The target was a TIGR00725 family protein.

Target sequence: MQIGVIGAARASEEEYRRAVKVGELIARAGAVLICGGLEGVMEAASLGAKRAGGRRVGIIPGYEKRDANPYVDIVIATGMGHARNAIVAASSDALIAIGGEMGTLSEIAFALKLGKKVVGLETWDIPGVIRVKTPEEAVKIAIS

Starting minibinder sequence: HRPLSPAARRRLRRAVREAEELVEDLRPIVRRRAGGDPEEAAAMVEFARRKLRRYEGELERYS

Here is the predicted structure of the unmutated complex.
């Protein structure tokens, strides 16, 4: 099972902490973490999953594997720029969206229109998003 | 993995268009985040829609 995590490249301290916990719980559930491979929420989730011994796939926009955050274990260097977000969504069985940045809004909208389950943790109030208050609820619903 | 299948590409294009429509429909919610400022809300909605259109445009460059 492959769980996508999306969120801001510049995470608040609280968003970062929540994303670390989400990543940890995904790994403990035996699922693979899928993310955009860069900073902020993506990095935090990768860190949490690494700590719990899970697999972490980073799908990055550029051509250079070293651009990925240090906690990703499998880097896919797409060179597709912004469009790589479509691969993140398509590769996920469900997604967890963390935080309310405008980039996150567009990613949520796209994932919903691909027919993906999107669980929201402290994110936009969008019809179709399953909104929860805790990382534990988010992962439980994403994997169910 | 790469490139996408023809069926996946058609699904991607449809999803982009539908996602843009959803973002437009969310203007009242975006306006609340903008403190009620309609010009700022319009700019934010257009920014999100432009990001979505780039998915299609960038993939077409490689098809």
């Amino acid at each position: 099972m492959q769980i996508g995590v999306i969120g801001a490249a510049r995470a608040s301290e609280e968003e970062y902490r929540r994303a670390v916990k989400v990543g940890e719980l995904i790994a403990r559930a035996g699922a693979v973490l899928i993310c955009g491979g860069l900073e902020g929420v993506m990095e935090a989730a990768s860190l949490g999953a690494k700590r719990a011994g899970g697999r972490r796939v980073g799908i990055i926009p550029g051509y250079e594997k070293r651009d990925a955050n240090p906690y990703v274990d499998i880097v896919i260097a797409t060179g597709m720029g912004h469009a790589r977000n479509a691969i993140v969504a398509a590769s996920s069985d469900a997604l967890i969206a963390i935080g309310g940045e405008m980039g996150t809004l567009s990613e949520i909208a796209f994932a919903l229109k691909l027919g993906k389950k999107v669980v929201g943790l402290e994110t936009w109030d969008i019809p179709g998003v399953i909104r929860v208050k805790t990382p534990e609820e988010a992962v439980k619903i994403a994997i169910s | 993995h790469r490139p996408l299948s023809p069926a996946a590409r058609r699904r991607l294009r449809r999803a982009v268009r539908e996602a843009e429509e959803l973002v437009e429909d969310l203007r009242p919610i975006v306006r609340r985040r903008a403190g009620g400022d309609p010009e700022e809300a319009a700019a934010m909605v257009e920014f999100a829609r432009r990001k979505l259109r780039r998915y299609e445009g960038e993939l077409e460059r490689y098809s």

Every structure and binding outcome described here was computationally predicted rather than measured.

The first candidate carried leucine in place of Lys51, in the binder's second helix. The lysine had rested against target His82 and Gly103, with a hydrogen bond from its backbone to that histidine. Judged against the starting design, the substitution conferred improved predicted binding and was kept. The leucine still touched His82, although the backbone bond was lost, as were those from binder Glu58 to the target. Binder Leu26, Val30 and Tyr55 gained contacts with target Leu105, Met102 and Ala83, respectively, so broader packing may have outweighed these losses.

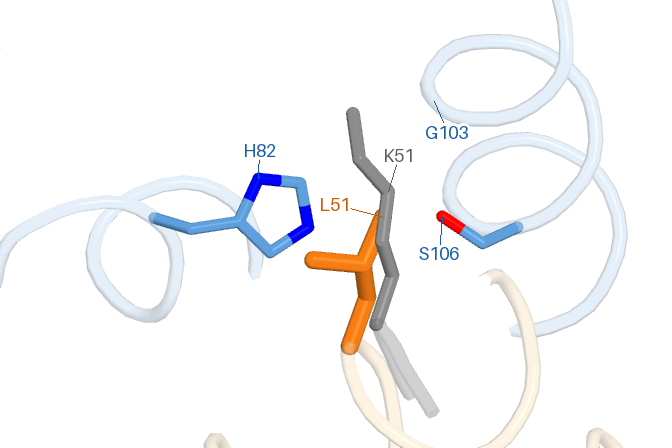
Leucine in place of binder Lys51, with the old side chain in gray, the new one in orange, and target His82, Gly103 and Ser106 in blue. These views use one predicted model apiece and draw its polar contacts as dashes; some don't hold up in repeat predictions, and the text doesn't count them.

The next candidate combined tyrosine in place of Phe47, aspartate in place of Glu58, alanine in place of Leu59 and phenylalanine in place of Tyr62, all in the second helix. Phe47 had touched target Met102, and Glu58 target Met80 and Ala83, while the other two had no consistent partner. The complex was predicted to form more readily, and all four substitutions were carried forward. Tyr47 stayed on Met102, Asp58 hydrogen-bonded to the backbone of Ala83, Ala59 grazed that residue, and Phe62 settled against Met80. The new bond and the nonpolar pairing of ring and methionine plausibly helped, though no substitution could be credited alone.

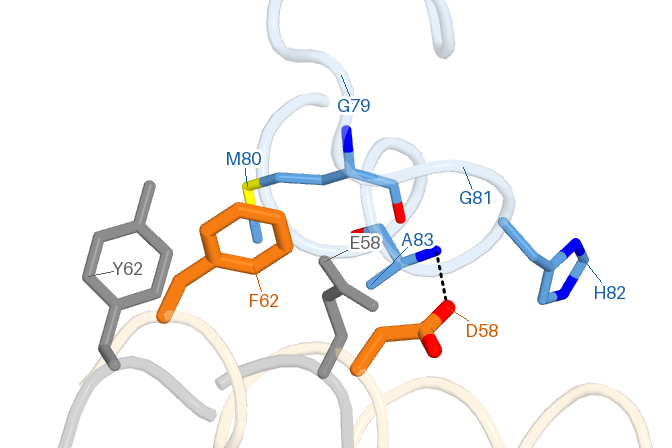
Aspartate in place of binder Glu58 and phenylalanine in place of binder Tyr62, beside target Met80, His82 and Ala83.

Lysine was then tried in place of Arg33, a first-helix residue that hydrogen-bonded to the backbone of target Gly100 and lay against target Trp124. The binder showed a loss in predicted affinity relative to the best design so far. Lysine retained both interactions, so the contacts did not explain the loss. Arginine's flat guanidinium group may suit an aromatic ring and a backbone carbonyl better than a compact amine does.

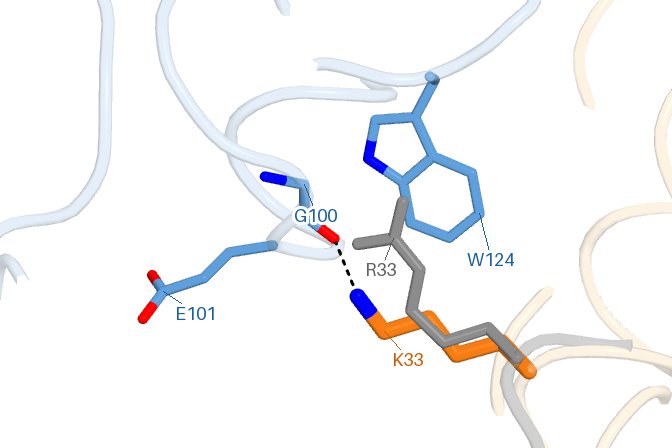
Lysine in place of binder Arg33, near target Gly100, Glu101 and Trp124.

Another candidate put methionine in place of the same Arg33, opposite target Gly100 and Trp124. The computed verdict was a greatly impaired binder, which could not be placed reliably on the target. Methionine is long but has neither a charge nor a side-chain hydrogen-bond donor, which may explain why it fared worse than lysine.

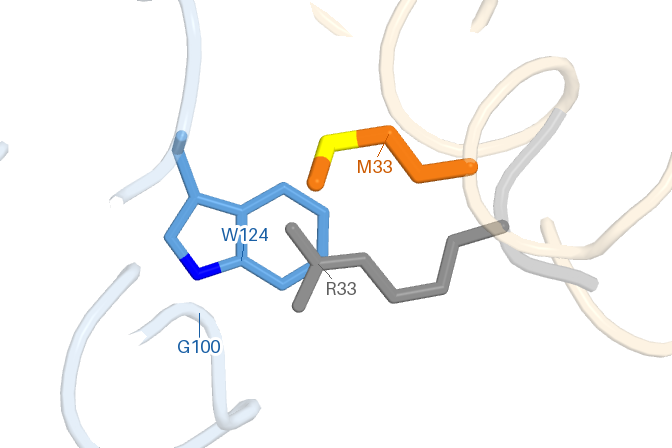
Methionine in place of binder Arg33, near target Gly100 and Trp124.

Tyrosine in place of Arg33 was next paired with tyrosine in place of Ala48. The arginine had engaged target Gly100 and Trp124, while the second-helix alanine had just reached target Met102, Leu105 and Ser106. Judged against the best design so far, the pair conferred sharply diminished predicted binding. No dependable arrangement of the complex emerged. Losing the arginine, crowding a ring into the alanine's space, or both could have been responsible.

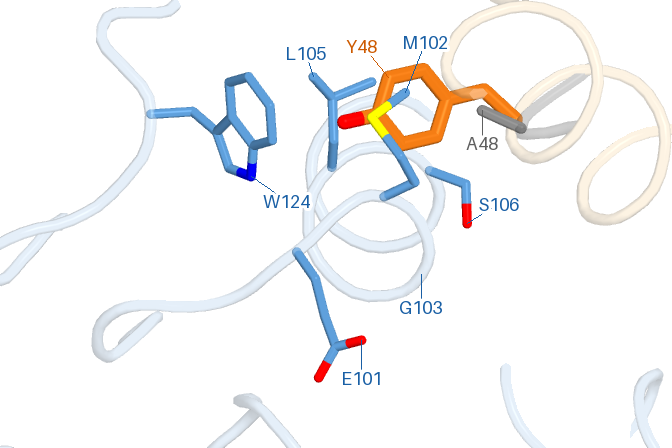
Tyrosine in place of binder Ala48, overlaid on the earlier design's pose near target Met102, Leu105 and Ser106.

Proline was introduced in place of binder Leu51, which by this stage both touched target His82 and formed a backbone hydrogen bond to it. The complex was expected to form far less readily, and its geometry was uncertain. Proline lacks the amide hydrogen that a helix needs, so it probably distorted the second helix where lysine and leucine had both fitted.

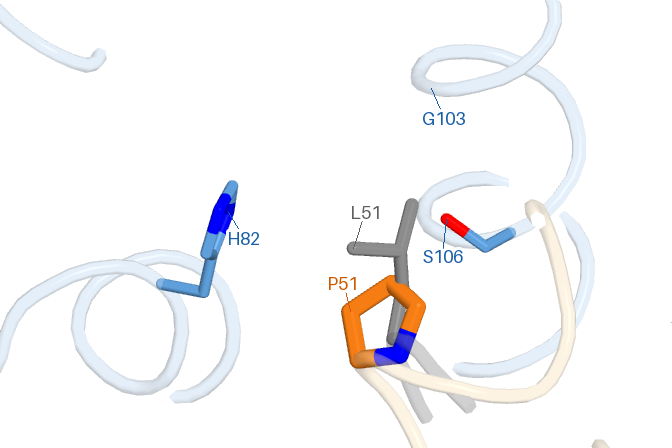
Proline in place of binder Leu51, near target His82, Gly103 and Ser106.

The following candidate had glycine in place of Leu22, a first-helix residue lying against target Ala109 and Lys113. The binder showed a large loss in modelled affinity. Glycine made no lasting contact, and binder Val23 and Leu26 both left target Leu105, although binder Asp58 gained a bond to the backbone of target His82. The substitution likely removed useful nonpolar surface and loosened the helix.

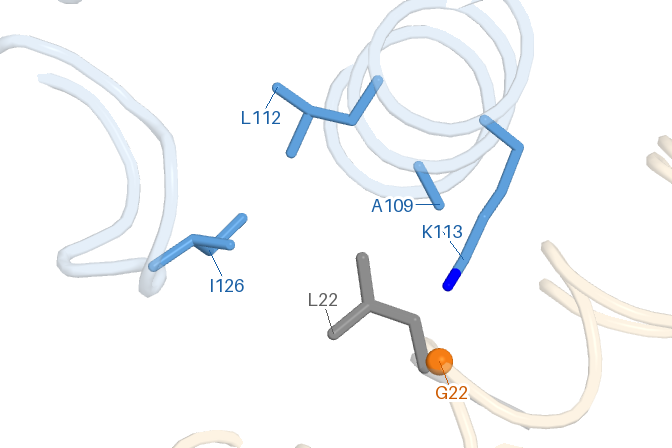
Glycine in place of binder Leu22, near target Ala109, Leu112, Lys113 and Ile126.

Asparagine in place of Val45 came together with histidine in place of Leu52, both in the second helix. The valine had brushed target Met102, and the leucine had sat against target Ser106 and Phe110. The predicted verdict was a severely impaired binder, with no trustworthy position on the target. Both substitutions brought polar groups toward largely hydrophobic surface, a plausible cost that could not be divided between them.

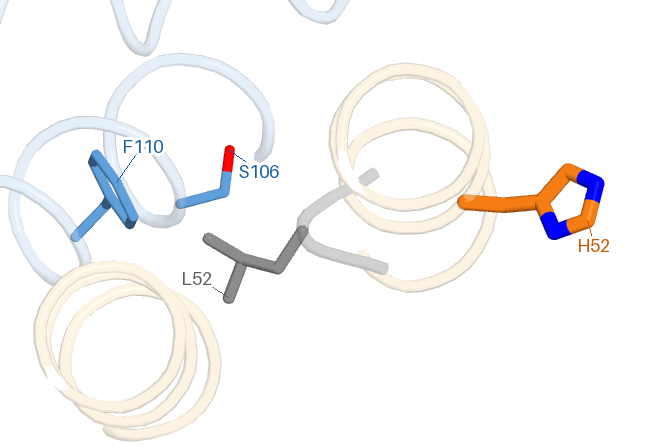
Histidine in place of binder Leu52, overlaid on the earlier design's pose near target Ser106 and Phe110.

Lysine was tested in place of Leu26, through which the first helix touched target Leu105 and Ile126. Against the best design so far, this conferred much weaker predicted binding, and the binding mode was unresolved. Burying a charge against two aliphatic side chains would be costly, which offered a likely explanation.

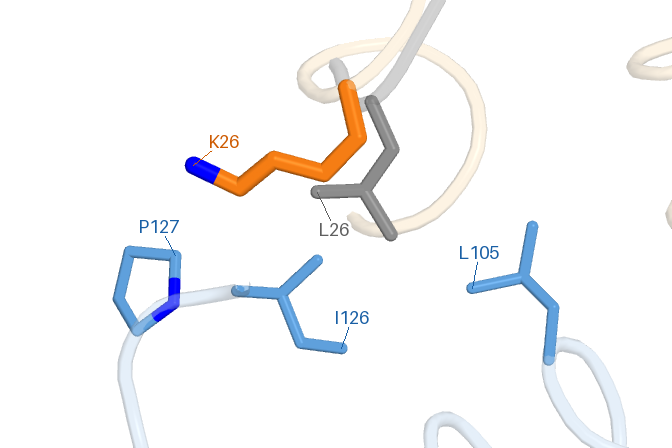
Lysine in place of binder Leu26, near target Leu105, Ile126 and Pro127.

A broader candidate carried phenylalanine in place of Leu12, proline in place of Ala19, isoleucine in place of Arg33 and leucine in place of Asp58. On the target, the leucine had touched Phe110, the alanine Ala109 and Phe110, the arginine Gly100 and Trp124, and the aspartate Ala83. The complex was predicted to form much less readily and had no well-defined geometry. A proline within the first helix and the removal of two hydrogen-bonding side chains were all possible causes.

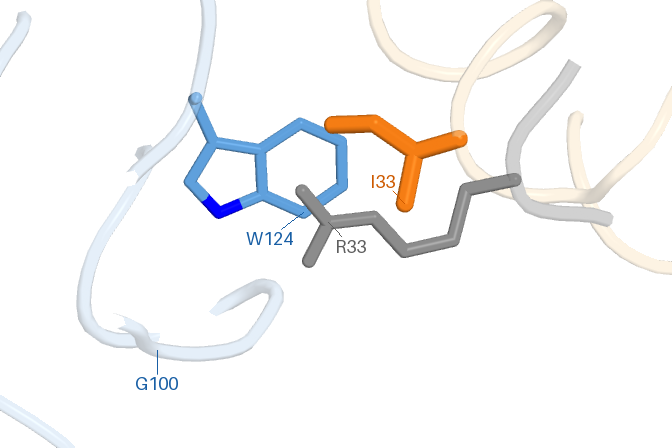
Isoleucine in place of binder Arg33, overlaid on the earlier design's pose near target Gly100 and Trp124.

The first helix then received valine in place of Ala15, leucine in place of Val16, aspartate in place of Glu18 and isoleucine in place of Leu22. The first two positions had contacted target Phe110, Glu18 target Lys113, and Leu22 target Ala109 and Lys113. The binder showed a steep loss in computed affinity, and its placement was too uncertain to assign contacts. Valine, aspartate and isoleucine all favor helices less than the residues they replaced, so a weakened helix or an altered fit may have contributed.

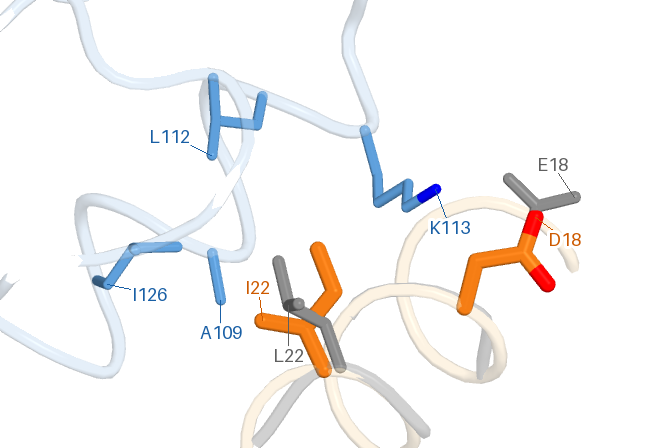
Isoleucine in place of binder Leu22 and aspartate in place of binder Glu18, near target Ala109, Leu112 and Lys113.

In the second helix, isoleucine was put in place of both Tyr55 and Phe62. The tyrosine had spanned target His82, Asn85, Ala86 and Phe110, and the phenylalanine had touched target Met80. The modelled verdict was a heavily impaired binder. Ile62 still met Met80, but Ile55 reached only His82 and Phe110. Binder Leu51 and Asp58 gained contacts, whereas the first helix lost its packing against target Leu105 and Met102. Short, branched side chains apparently could not stand in for the two rings together.

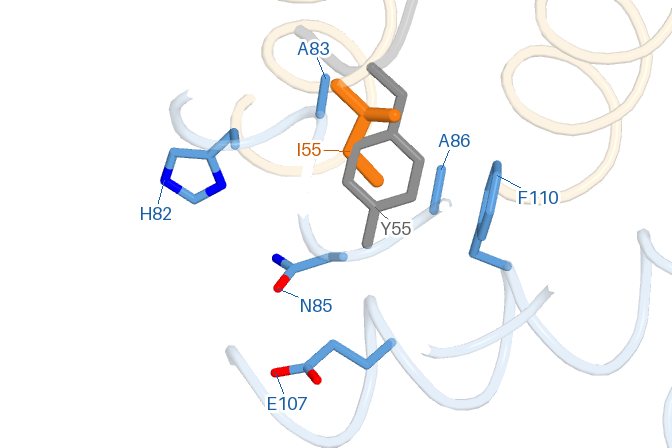
Isoleucine in place of binder Tyr55, near target His82, Asn85, Ala86 and Phe110.

Valine in place of Ala15 appeared again, now with leucine in place of Glu56 in the second helix. The alanine had touched only target Phe110, and the glutamate had no regular target contact. Judged against the best design so far, the pair conferred improved predicted binding, and both were retained. Val15 reached target Lys113 and Leu114 as well as Phe110, while Leu56 stayed out of the interface. Valine may have filled spare room, although an indirect effect of the leucine could not be excluded. The result also suggested that valine alone had not caused the earlier loss when it came with three other substitutions.

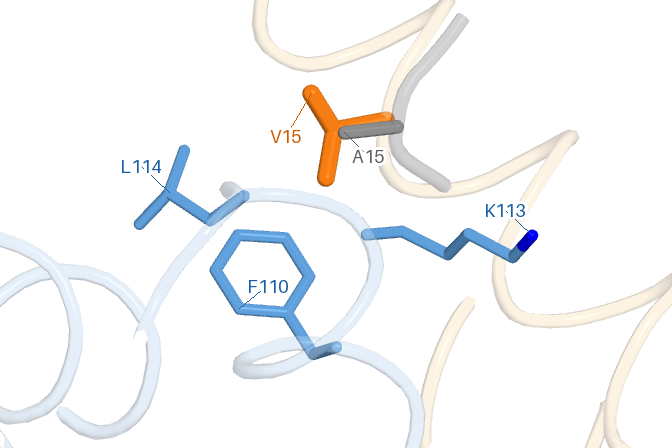
Valine in place of binder Ala15, near target Phe110, Lys113 and Leu114.

The next candidate had leucine in place of Ala19 and proline in place of Leu26. In the first helix, the alanine had fitted against target Ala109 and Phe110, and Leu26 against target Leu105 and Ile126. The complex was expected to form far less readily, and no reliable structure resulted. Added bulk at position 19 may have clashed with the target, the proline may have bent the helix, or both.

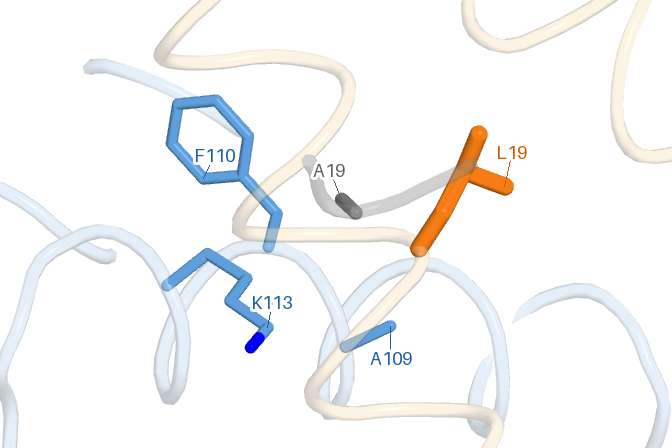
Leucine in place of binder Ala19, overlaid on the earlier design's pose near target Ala109, Phe110 and Lys113.

Alanine was put in place of Gly57, a second-helix residue without a persistent target contact. The binder showed a gain in predicted affinity over the best design so far, and the substitution was kept. The alanine likewise made no lasting contact, but its neighbor Asp58 gained a hydrogen bond to target His82. Alanine favors helices much more than glycine does and may have steadied the turn presenting the aspartate.

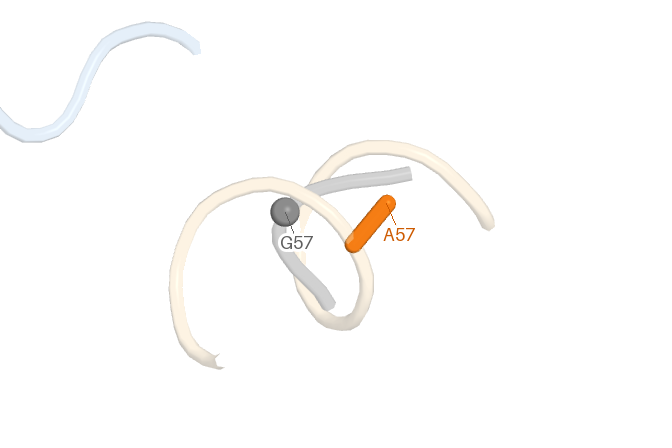
Alanine in place of binder Gly57, with no target residue near enough to be drawn.

Tyrosine in place of Arg33 was also combined with phenylalanine in place of Asp58. The arginine had engaged target Gly100 and Trp124, while the aspartate had touched target His82 and Ala83 and hydrogen-bonded to the histidine's backbone and side chain. The predicted verdict was a greatly impaired binder. Tyr33 lay against Trp124 and Phe58 against target Met80 and Ala83, but neither kept the hydrogen bonds, and packing shifted along both helices. Aromatic contact seemed a poor exchange for these polar interactions, though the share of each substitution was unknown.

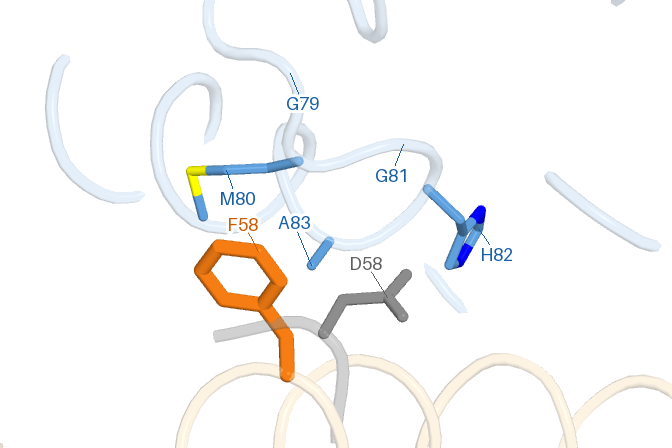
Phenylalanine in place of binder Asp58, near target Met80, His82 and Ala83.

The best design overall was the candidate that introduced Ala57, which also carried Val15, Tyr47, Leu51, Leu56, Asp58, Ala59 and Phe62. Its predicted binding was far better than that of the starting design, and its interface was modelled with confidence.

Final sequence: HRPLSPAARRRLRRVVREAEELVEDLRPIVRRRAGGDPEEAAAMVEYARRLLRRYLADAERFS

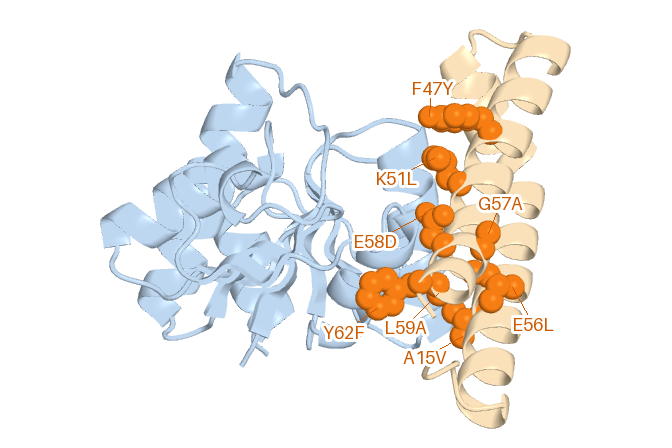
The whole final complex, with the target in pale blue, the binder in pale orange and the side chains that differ from the start as orange spheres.

Taken together, the predictions favored two intact helices presenting a mostly nonpolar face. Binder Leu12, Val15, Val16, Ala19, Leu52 and Tyr55 gathered around target Phe110. Single substitutions supported sizeable aliphatic side chains at binder position 22, against target Ala109 and Lys113, and at position 26, against target Leu105 and Ile126. Binder Val30, Met44, Tyr47 and Ala48 covered target Met102. Two polar anchors flanked this face: binder Arg33 at target Gly100 and Trp124, where even lysine was inferior, and binder Asp58 at target His82.

The case for that aspartate, for aromatic rings at binder positions 55 and 62, and for small residues at 19 and 48 was less certain, because it came from combined substitutions. The predictions also favored helix-forming residues at binder positions 51 and 57, even though neither held a regular target contact in the final design. They disfavored proline or glycine within the helices, charged or polar groups at the hydrophobic contacts, and the exchange of hydrogen-bonding anchors for nonpolar bulk.